# A nanobody against a C-type lectin domain

The starting design is a 119-residue nanobody (VHH) set against a helix and neighbouring strands of a C-type lectin domain-containing protein from Percomorphaceae.

Target sequence: MCCFFFMADKLILIKENKTWEEALDYCRIFHRGLVSITNPYQQRWAEVRAKNASSPFVWLSLRYSCTLDLWFWVNDKLVCYEKWSREGKTEDCGRAVGMQSGGQYEWVSQRDNETYNFVCFK

Starting nanobody: EVQLVESGGGLVQAGGSLRLSCAASGFLSDNYYMYWYRQAPGKQRVVVASITSSGSTYYSNSVKGRFTISRDNAKNTVYLQMNSLKPEDTAVYYCARYDYGDYGGEEHWGQGTQVTVSS

The two are predicted to dock like this:
């Protein structure tokens, strides 16, 4: 169950373009990890931050496992809340997830070597 | 059961150099990155350097320009070349590995290696 204690987390937008792995590393070194979104309140808070991004997407900690054939949050194990764009859930090796920095703020699978702004747990 | 073993620590005079090694064994995935942390007496552990699976690096301001992190994937070993050492670099140095290819990510630590820089 995605529970209430996640509502207390604060988010910070990092307005630097980094690959997914670089963003993951940055957020672990300087903050509390690359954002995971497990409920609609976290989604809304991430949207507030992402609208100030200078890239078309912001990285989330969601990644596709080619070994397990599933999506997982690096910082959490359970995927229970989802906000995929209609055709955005491409399942392939080397895929991670960017959230649109505007519009509907939907999730889109991206190559992990693309560079975008990103959101950390502060 | 990932295991990390540090080596290469010791006593060195200020201005000197050391090369630390961190050998990884066990079930090793390609989805990871490695850190070096240090802990001076009475202080908390702090990140010194990191290297991602693609080779991107980070250095703390206190060591930037003096330390170099590198990797030998064939040996599953990460190195920290420490040049122009200062007494304030004296600490126990730990390597750590963060595996993000499993559910929830897992962090593994070595036992640490002592570095002592004398004036």

All structures and outcomes here come from prediction, and none has been measured. Residues are numbered sequentially along each chain, not by an antibody scheme.

The target helix presents acidic E21, E22 and D25, basic R28, and nonpolar W20, L24, I29 and F30. The binder's CDR2 offers hydrogen bonds to the acids through S50, S53 and S56, while its tyrosines Y33, Y35, Y58, Y98 and Y100 lie along the helix. CDR3 also reaches the target's strand residues R63, F72 and V74, and binder E107 forms a salt bridge with target R28. Each step edits the best design so far, called the reference.

## Step 1: G101Y

The G101Y variant is a keeper, predicted to bind the target better. In CDR3, the glycine only grazes target S65 and F72, and the tyrosine likewise just brushes F72.

The clearer changes lie elsewhere. Binder Y33 gains packing against target E21 and a hydrogen bond to its backbone, and binder Y35 settles against target D25. Hydrogen bonds from binder N31 to target R63 and from the binder's S53 backbone to target E21 are lost. Replacing a flexible glycine may therefore help by adjusting how the loops sit. This variant becomes the reference.

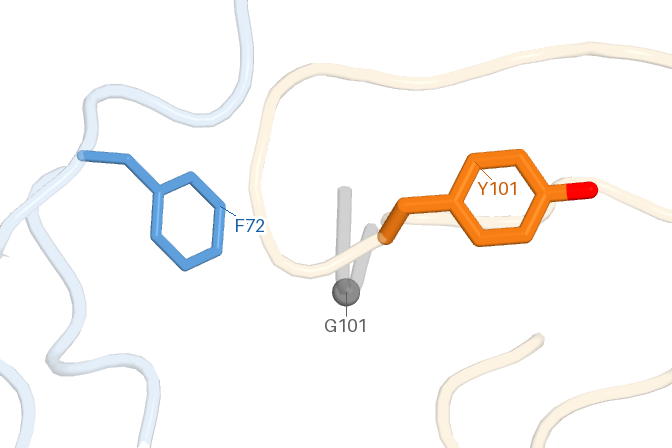
G101Y beside target F72, with the old side chain in gray, the new one in orange and the target in blue. Throughout, dashed lines are the polar contacts of just the one model drawn; the text goes by what most predictions agree on, which may be fewer bonds.

## Step 2: L28T+M34N+E107T

Carrying L28T+M34N+E107T, the binder improves on the reference in predicted binding. Its CDR1 positions 28 and 34 make no lasting contact with the target before or after. In CDR3, T107 replaces the salt bridge to target R28 with a hydrogen bond, and in CDR2, T52 picks up packing against target D25.

A neutral partner for R28 is evidently acceptable in this setting, but the gain cannot be assigned to any one edit. All three are carried forward.

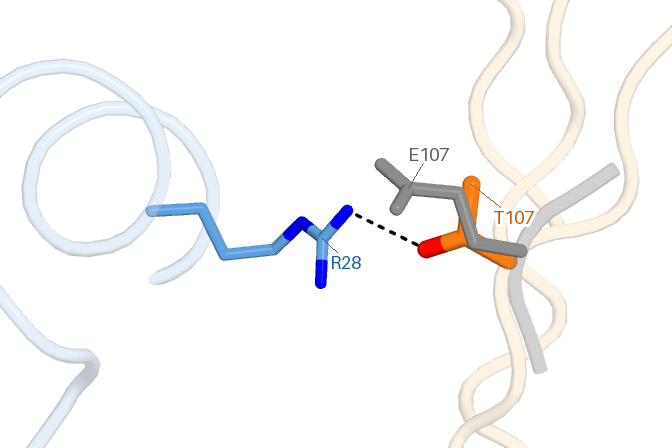
E107T beside target R28.

## Step 3: G104P

Versus the reference, G104P is predicted to bind worse. The CDR3 glycine lightly touches target V74 and D76, whereas the proline skims N75 and K77. Proline restricts the backbone, so it may bend the loop away from a useful shape without adding firm contact. G104 stays.

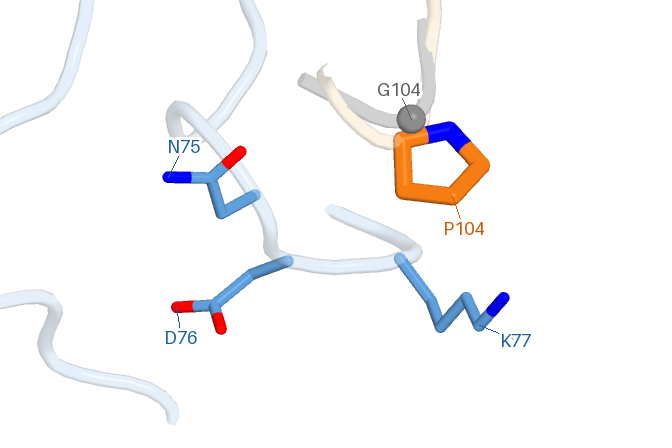
G104P near target N75, D76 and K77.

## Step 4: Y35H

For the binder carrying Y35H, modelled association is strongly disfavored relative to the reference. Y35, in CDR1, hydrogen-bonds to target D25 and R28 and rests against D25 and I29. The variant cannot be placed reliably on the target, so its contacts are unknown. Histidine is also aromatic and polar, but probably too short to reach where the tyrosine hydroxyl does. The edit is dropped.

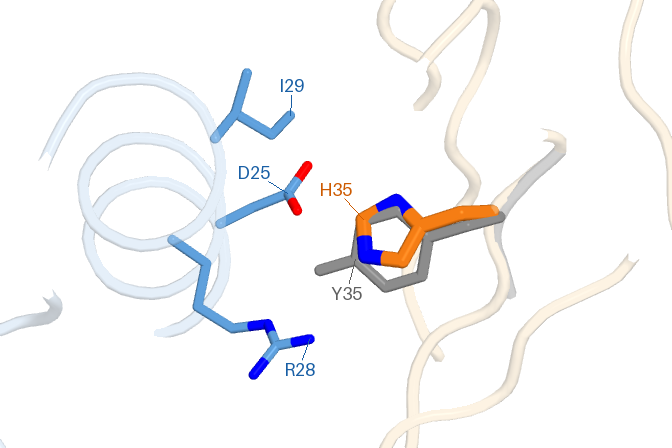
Y35H laid onto the earlier design's pose, with target D25, R28 and I29.

## Step 5: Y33K+Y100R+Y103R

The binder carrying Y33K+Y100R+Y103R falls far below the reference in computed binding. In the reference, CDR1's Y33 covers target E21, L24 and D25. In CDR3, Y100 fits against target W20, E21, L24, R63 and V74, and Y103 meets F72 and D76.

No dependable complex emerges, and the set is discarded. Positive charges might seem suited to an acidic helix, but flexible lysine and arginine probably replace broad rings poorly, particularly near the target's own arginines. The separate effects are unresolved.

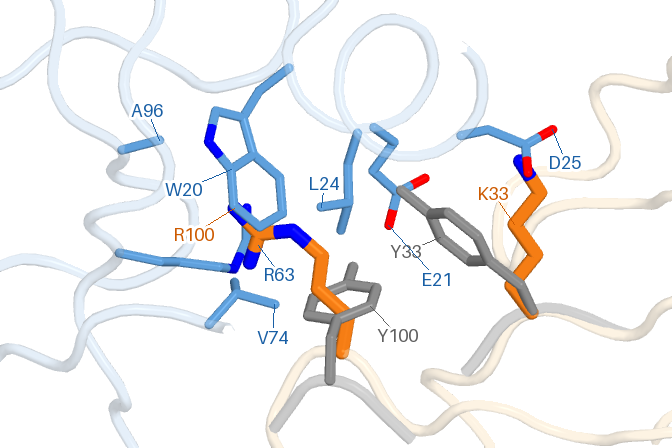
Y100R and Y33K laid onto the earlier design's pose, with target residues including W20, E21, L24, D25 and R63.

## Step 6: Y100F

The Y100F variant is dropped, with far worse predicted binding. Phenylalanine keeps the ring but lacks the hydroxyl with which binder Y100 can hydrogen-bond to target E21, and the variant finds no convincing position. So large a loss from so small an edit suggests that this site needs a polar tip as well as aromatic packing.

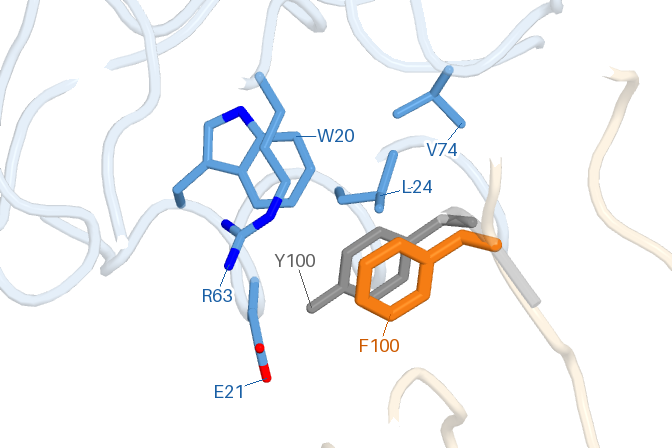
Y100F among target W20, E21, L24, R63 and V74.

## Step 7: Y98F

Carrying Y98F, the binder is impaired in predicted binding relative to the reference. Either ring at this CDR3 position lies against target L24, R28 and V74, so the contacts do not explain the loss. The hydroxyl may support the binder's own structure or suit a partly exposed site. Y98 is retained.

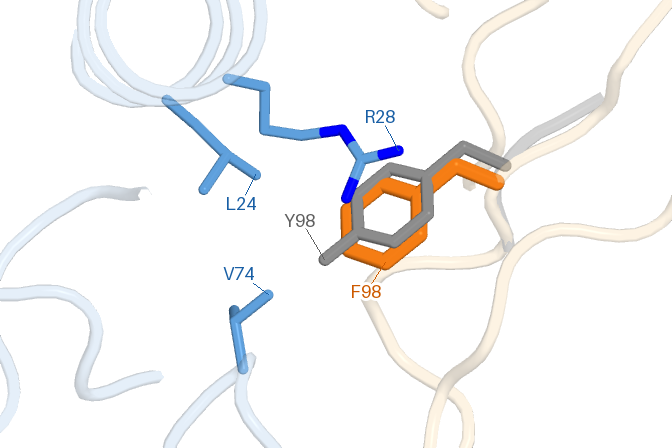
Y98F against target L24, R28 and V74.

## Step 8: T28L+N34M+Y101G

Versus the reference, T28L+N34M+Y101G is expected to bind far worse. Binder T28 and N34 have no steady partners on the target, while Y101 by now leans on target R63 and F72. Reverting all three leaves the docking uncertain, and the reference stands.

This variant is simply the starting design with E107T. That edit alone thus does not reproduce the earlier gains, and at least one of the reverted residues appears to matter.

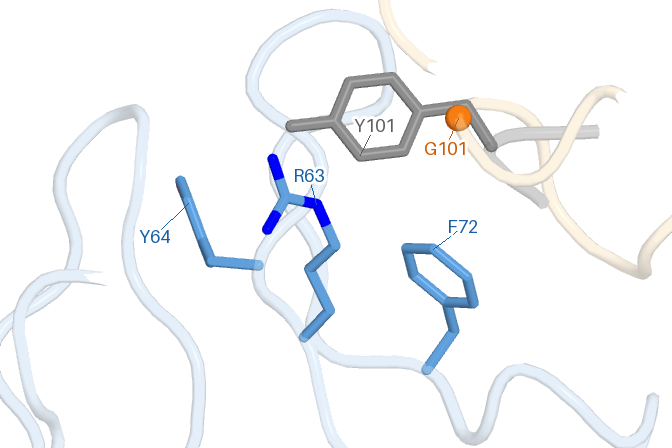
Y101G near target R63, Y64 and F72.

## Step 9: Y58F+Y100E+G104H

With Y58F+Y100E+G104H, computed association is much less favorable than for the reference. Beforehand, CDR2's Y58 covers target I29 and F30, binder Y100 spans helix and strand, and binder G104 grazes target V74 and D76. Afterwards there is no trustworthy arrangement, and the edits are set aside.

Y100E is a plausible cause, since it removes a sensitive tyrosine and brings negative charge toward target E21. The other edits may also contribute.

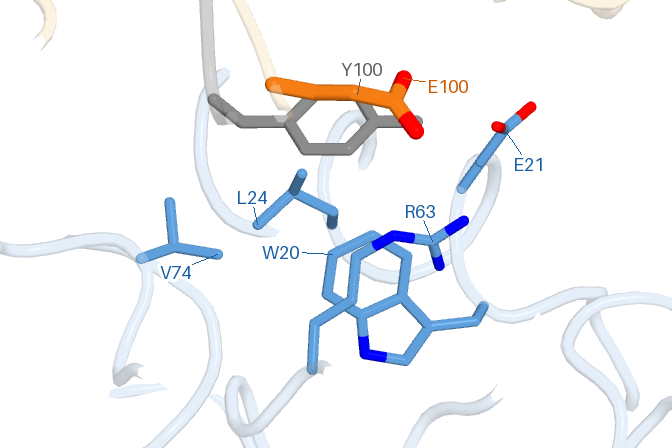
Y100E among target W20, E21, L24, R63 and V74.

## Step 10: Y98A

The binder carrying Y98A underperforms the reference by a wide margin in predicted binding. Alanine removes the ring that meets target L24, R28 and V74, and no clear binding mode remains. Phenylalanine costs less at this position, which suggests that the ring provides essential packing and the hydroxyl adds something further. Y98 again stays.

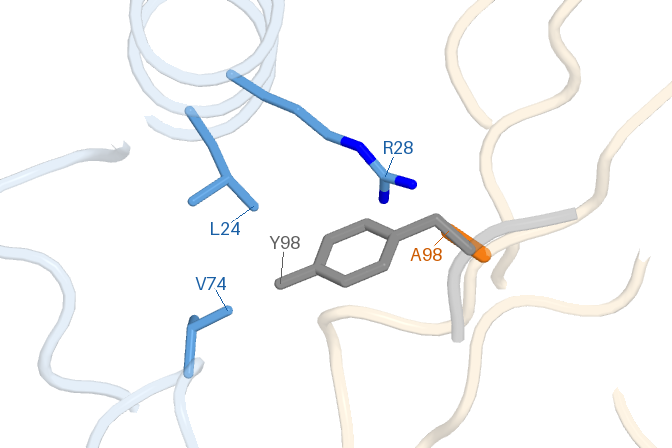
Y98A with target L24, R28 and V74.

## Step 11: S53T+Y58D+G105N

The S53T+Y58D+G105N variant is rejected, being modelled to bind far worse. In the reference, binder S53 hydrogen-bonds to target E21, binder Y58 covers target I29 and F30, and binder G105 just reaches target V74. The variant's placement is unresolved. Aspartate seems a poor cover for a nonpolar patch near acidic target D25, although added bulk at the other two positions could also hurt.

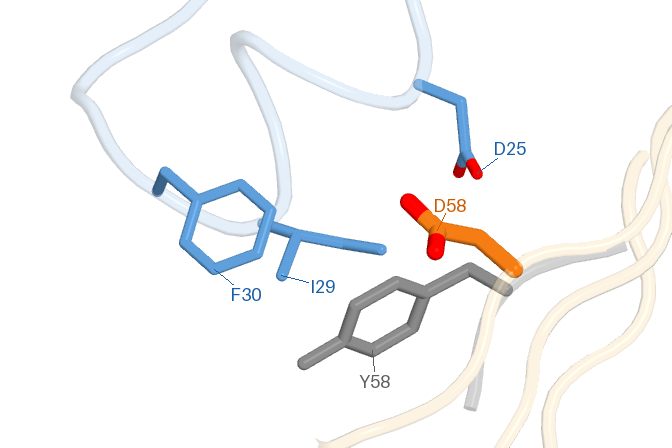
Y58D near target D25, I29 and F30.

## Step 12: T52F+Y98F+Y103P

Carrying T52F+Y98F+Y103P, the binder is severely impaired in computed binding. A large ring replaces CDR2's compact T52 against target E21 and D25, and proline replaces the CDR3 tyrosine lying on target F72 and D76. No reliable complex results, and the reference is unchanged.

Y98F alone causes a smaller loss, so the other edits probably add damage, perhaps through crowding or a distorted loop.

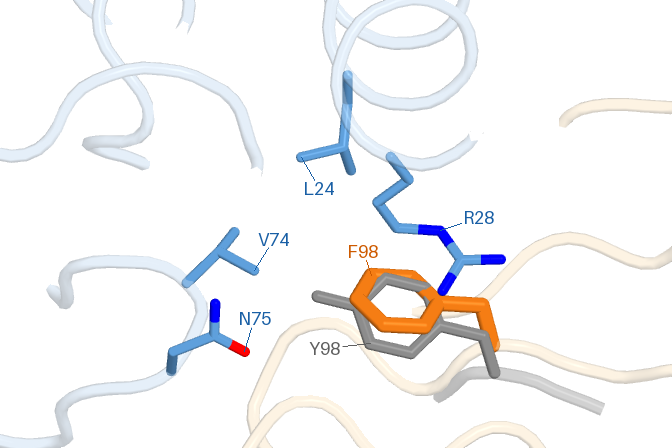
Y98F with target L24, R28, V74 and N75.

## Step 13: Y33W

Versus the reference, Y33W is predicted to bind much worse. Binder Y33 nestles against target E21, L24 and D25 and hydrogen-bonds to the E21 backbone. The variant has no well-defined seat on the target. Tryptophan's wider ring system may not fit, and its NH is unlikely to stand in for the tyrosine hydroxyl. Y33 is kept.

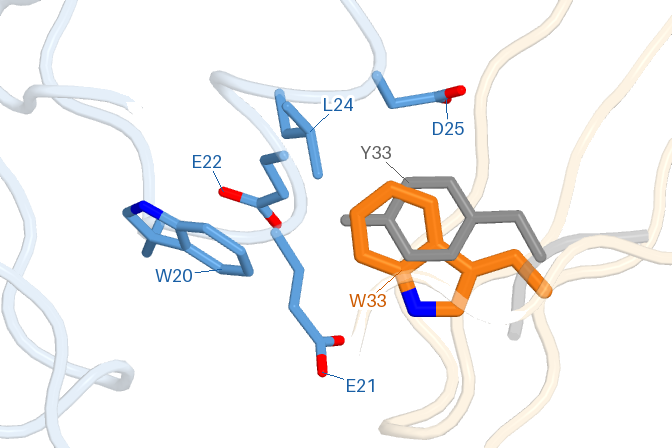
Y33W beside target W20, E21, E22, L24 and D25.

## Step 14: S54V

For the binder carrying S54V, predicted association is heavily disfavored. In the reference, this CDR2 serine hydrogen-bonds to target E21 through both backbone and side chain. Valine removes the hydroxyl and would put a branched nonpolar group beside the carboxylate, possibly disturbing the backbone bond too. The variant cannot be docked with confidence and is dropped.

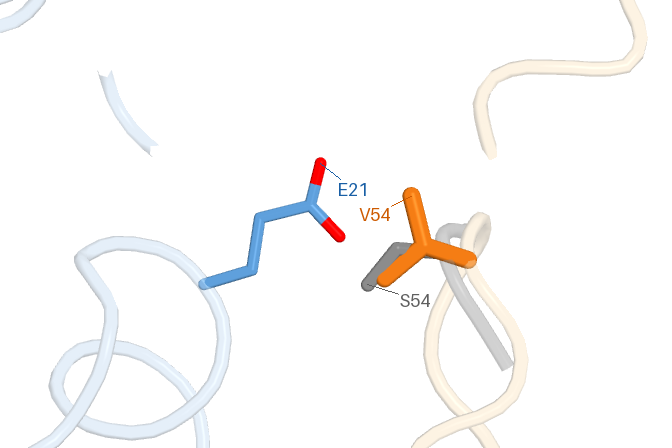
S54V beside target E21.

## Step 15: Y35G+S53R+Y98A

The binder carrying Y35G+S53R+Y98A trails the reference badly in modelled binding. The edits strip away rings that contact target L24, D25, R28, I29 and V74, and replace a small hydrogen-bonding partner of target E21 with a long cation. No credible complex is found, and none is adopted. Y98A is already very damaging alone, so little can be learned about S53R except that it does not rescue this set.

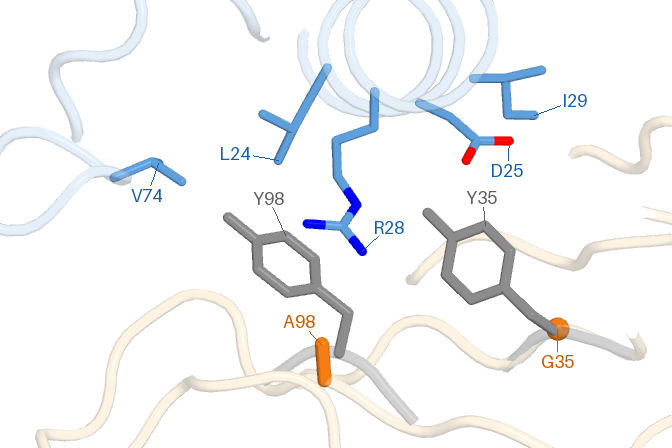
Y35G and Y98A laid onto the earlier design's pose, with target L24, D25, R28, I29 and V74.

## Step 16: T57I

The T57I variant is a keeper, expected to bind the target better. Neither residue at this CDR2 position holds a contact with the target, so direct contacts do not explain the gain. The position lies between binder S56 and Y58, which both touch the helix, and isoleucine's preference for an extended backbone may steady that stretch. The edit joins the reference.

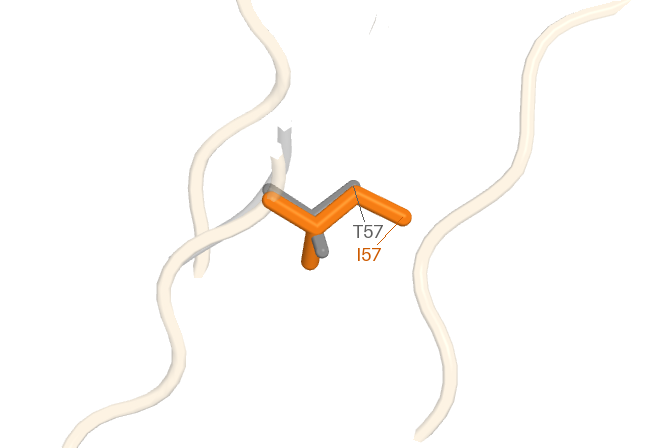
T57I, with no target residue close enough to be drawn.

## The resulting design

The best design carries L28T+M34N+T57I+G101Y+E107T. It is predicted to bind far better than the start, with moderate confidence in its interface. In this model, binder Y101 hydrogen-bonds to target R63, and binder Y103 is no longer among the steady contacts.

Final nanobody: EVQLVESGGGLVQAGGSLRLSCAASGFTSDNYYNYWYRQAPGKQRVVVASITSSGSIYYSNSVKGRFTISRDNAKNTVYLQMNSLKPEDTAVYYCARYDYYDYGGETHWGQGTQVTVSS

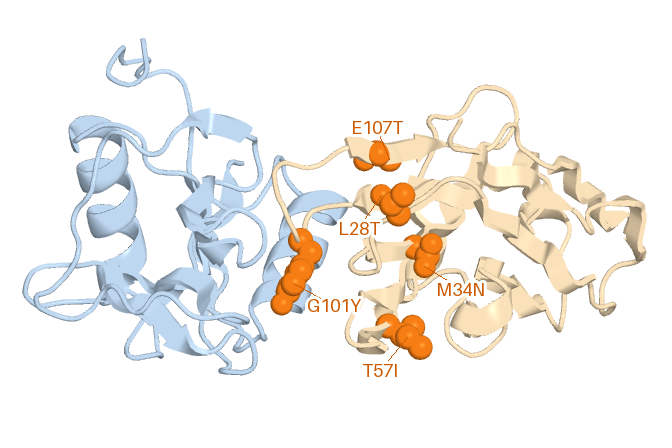
The whole final complex, with the target in pale blue, the binder in pale orange and side chains that differ from the start as orange spheres.

## What this target wants

The predictions favor a face of tyrosines along the target helix, combining flat packing with hydrogen bonds. Binder Y33 and Y100 engage target E21 and L24, binder Y35 bridges target D25 and R28, and binder Y98 covers target L24 and R28. At each position, even the aromatic substitute tried does worse.

In CDR2 they favor small hydroxyl side chains facing the target's acids. The evidence is direct for S54, while the roles of S50, T52, S53 and S56, and of the Y58 ring over target I29 and F30, rest on contacts or combined edits. Tyrosine at binder position 101 and isoleucine at 57 each improve predicted binding, whereas T28, N34 and T107 are supported only as a group.

The predictions argue against shrinking or enlarging the central tyrosines, removing their hydroxyls, or exchanging interface rings for charges, though charges appear only in combined edits. They also disfavor valine at binder position 54 and proline at 104. The computed gains all come from edits around the central contacts that leave those residues in place.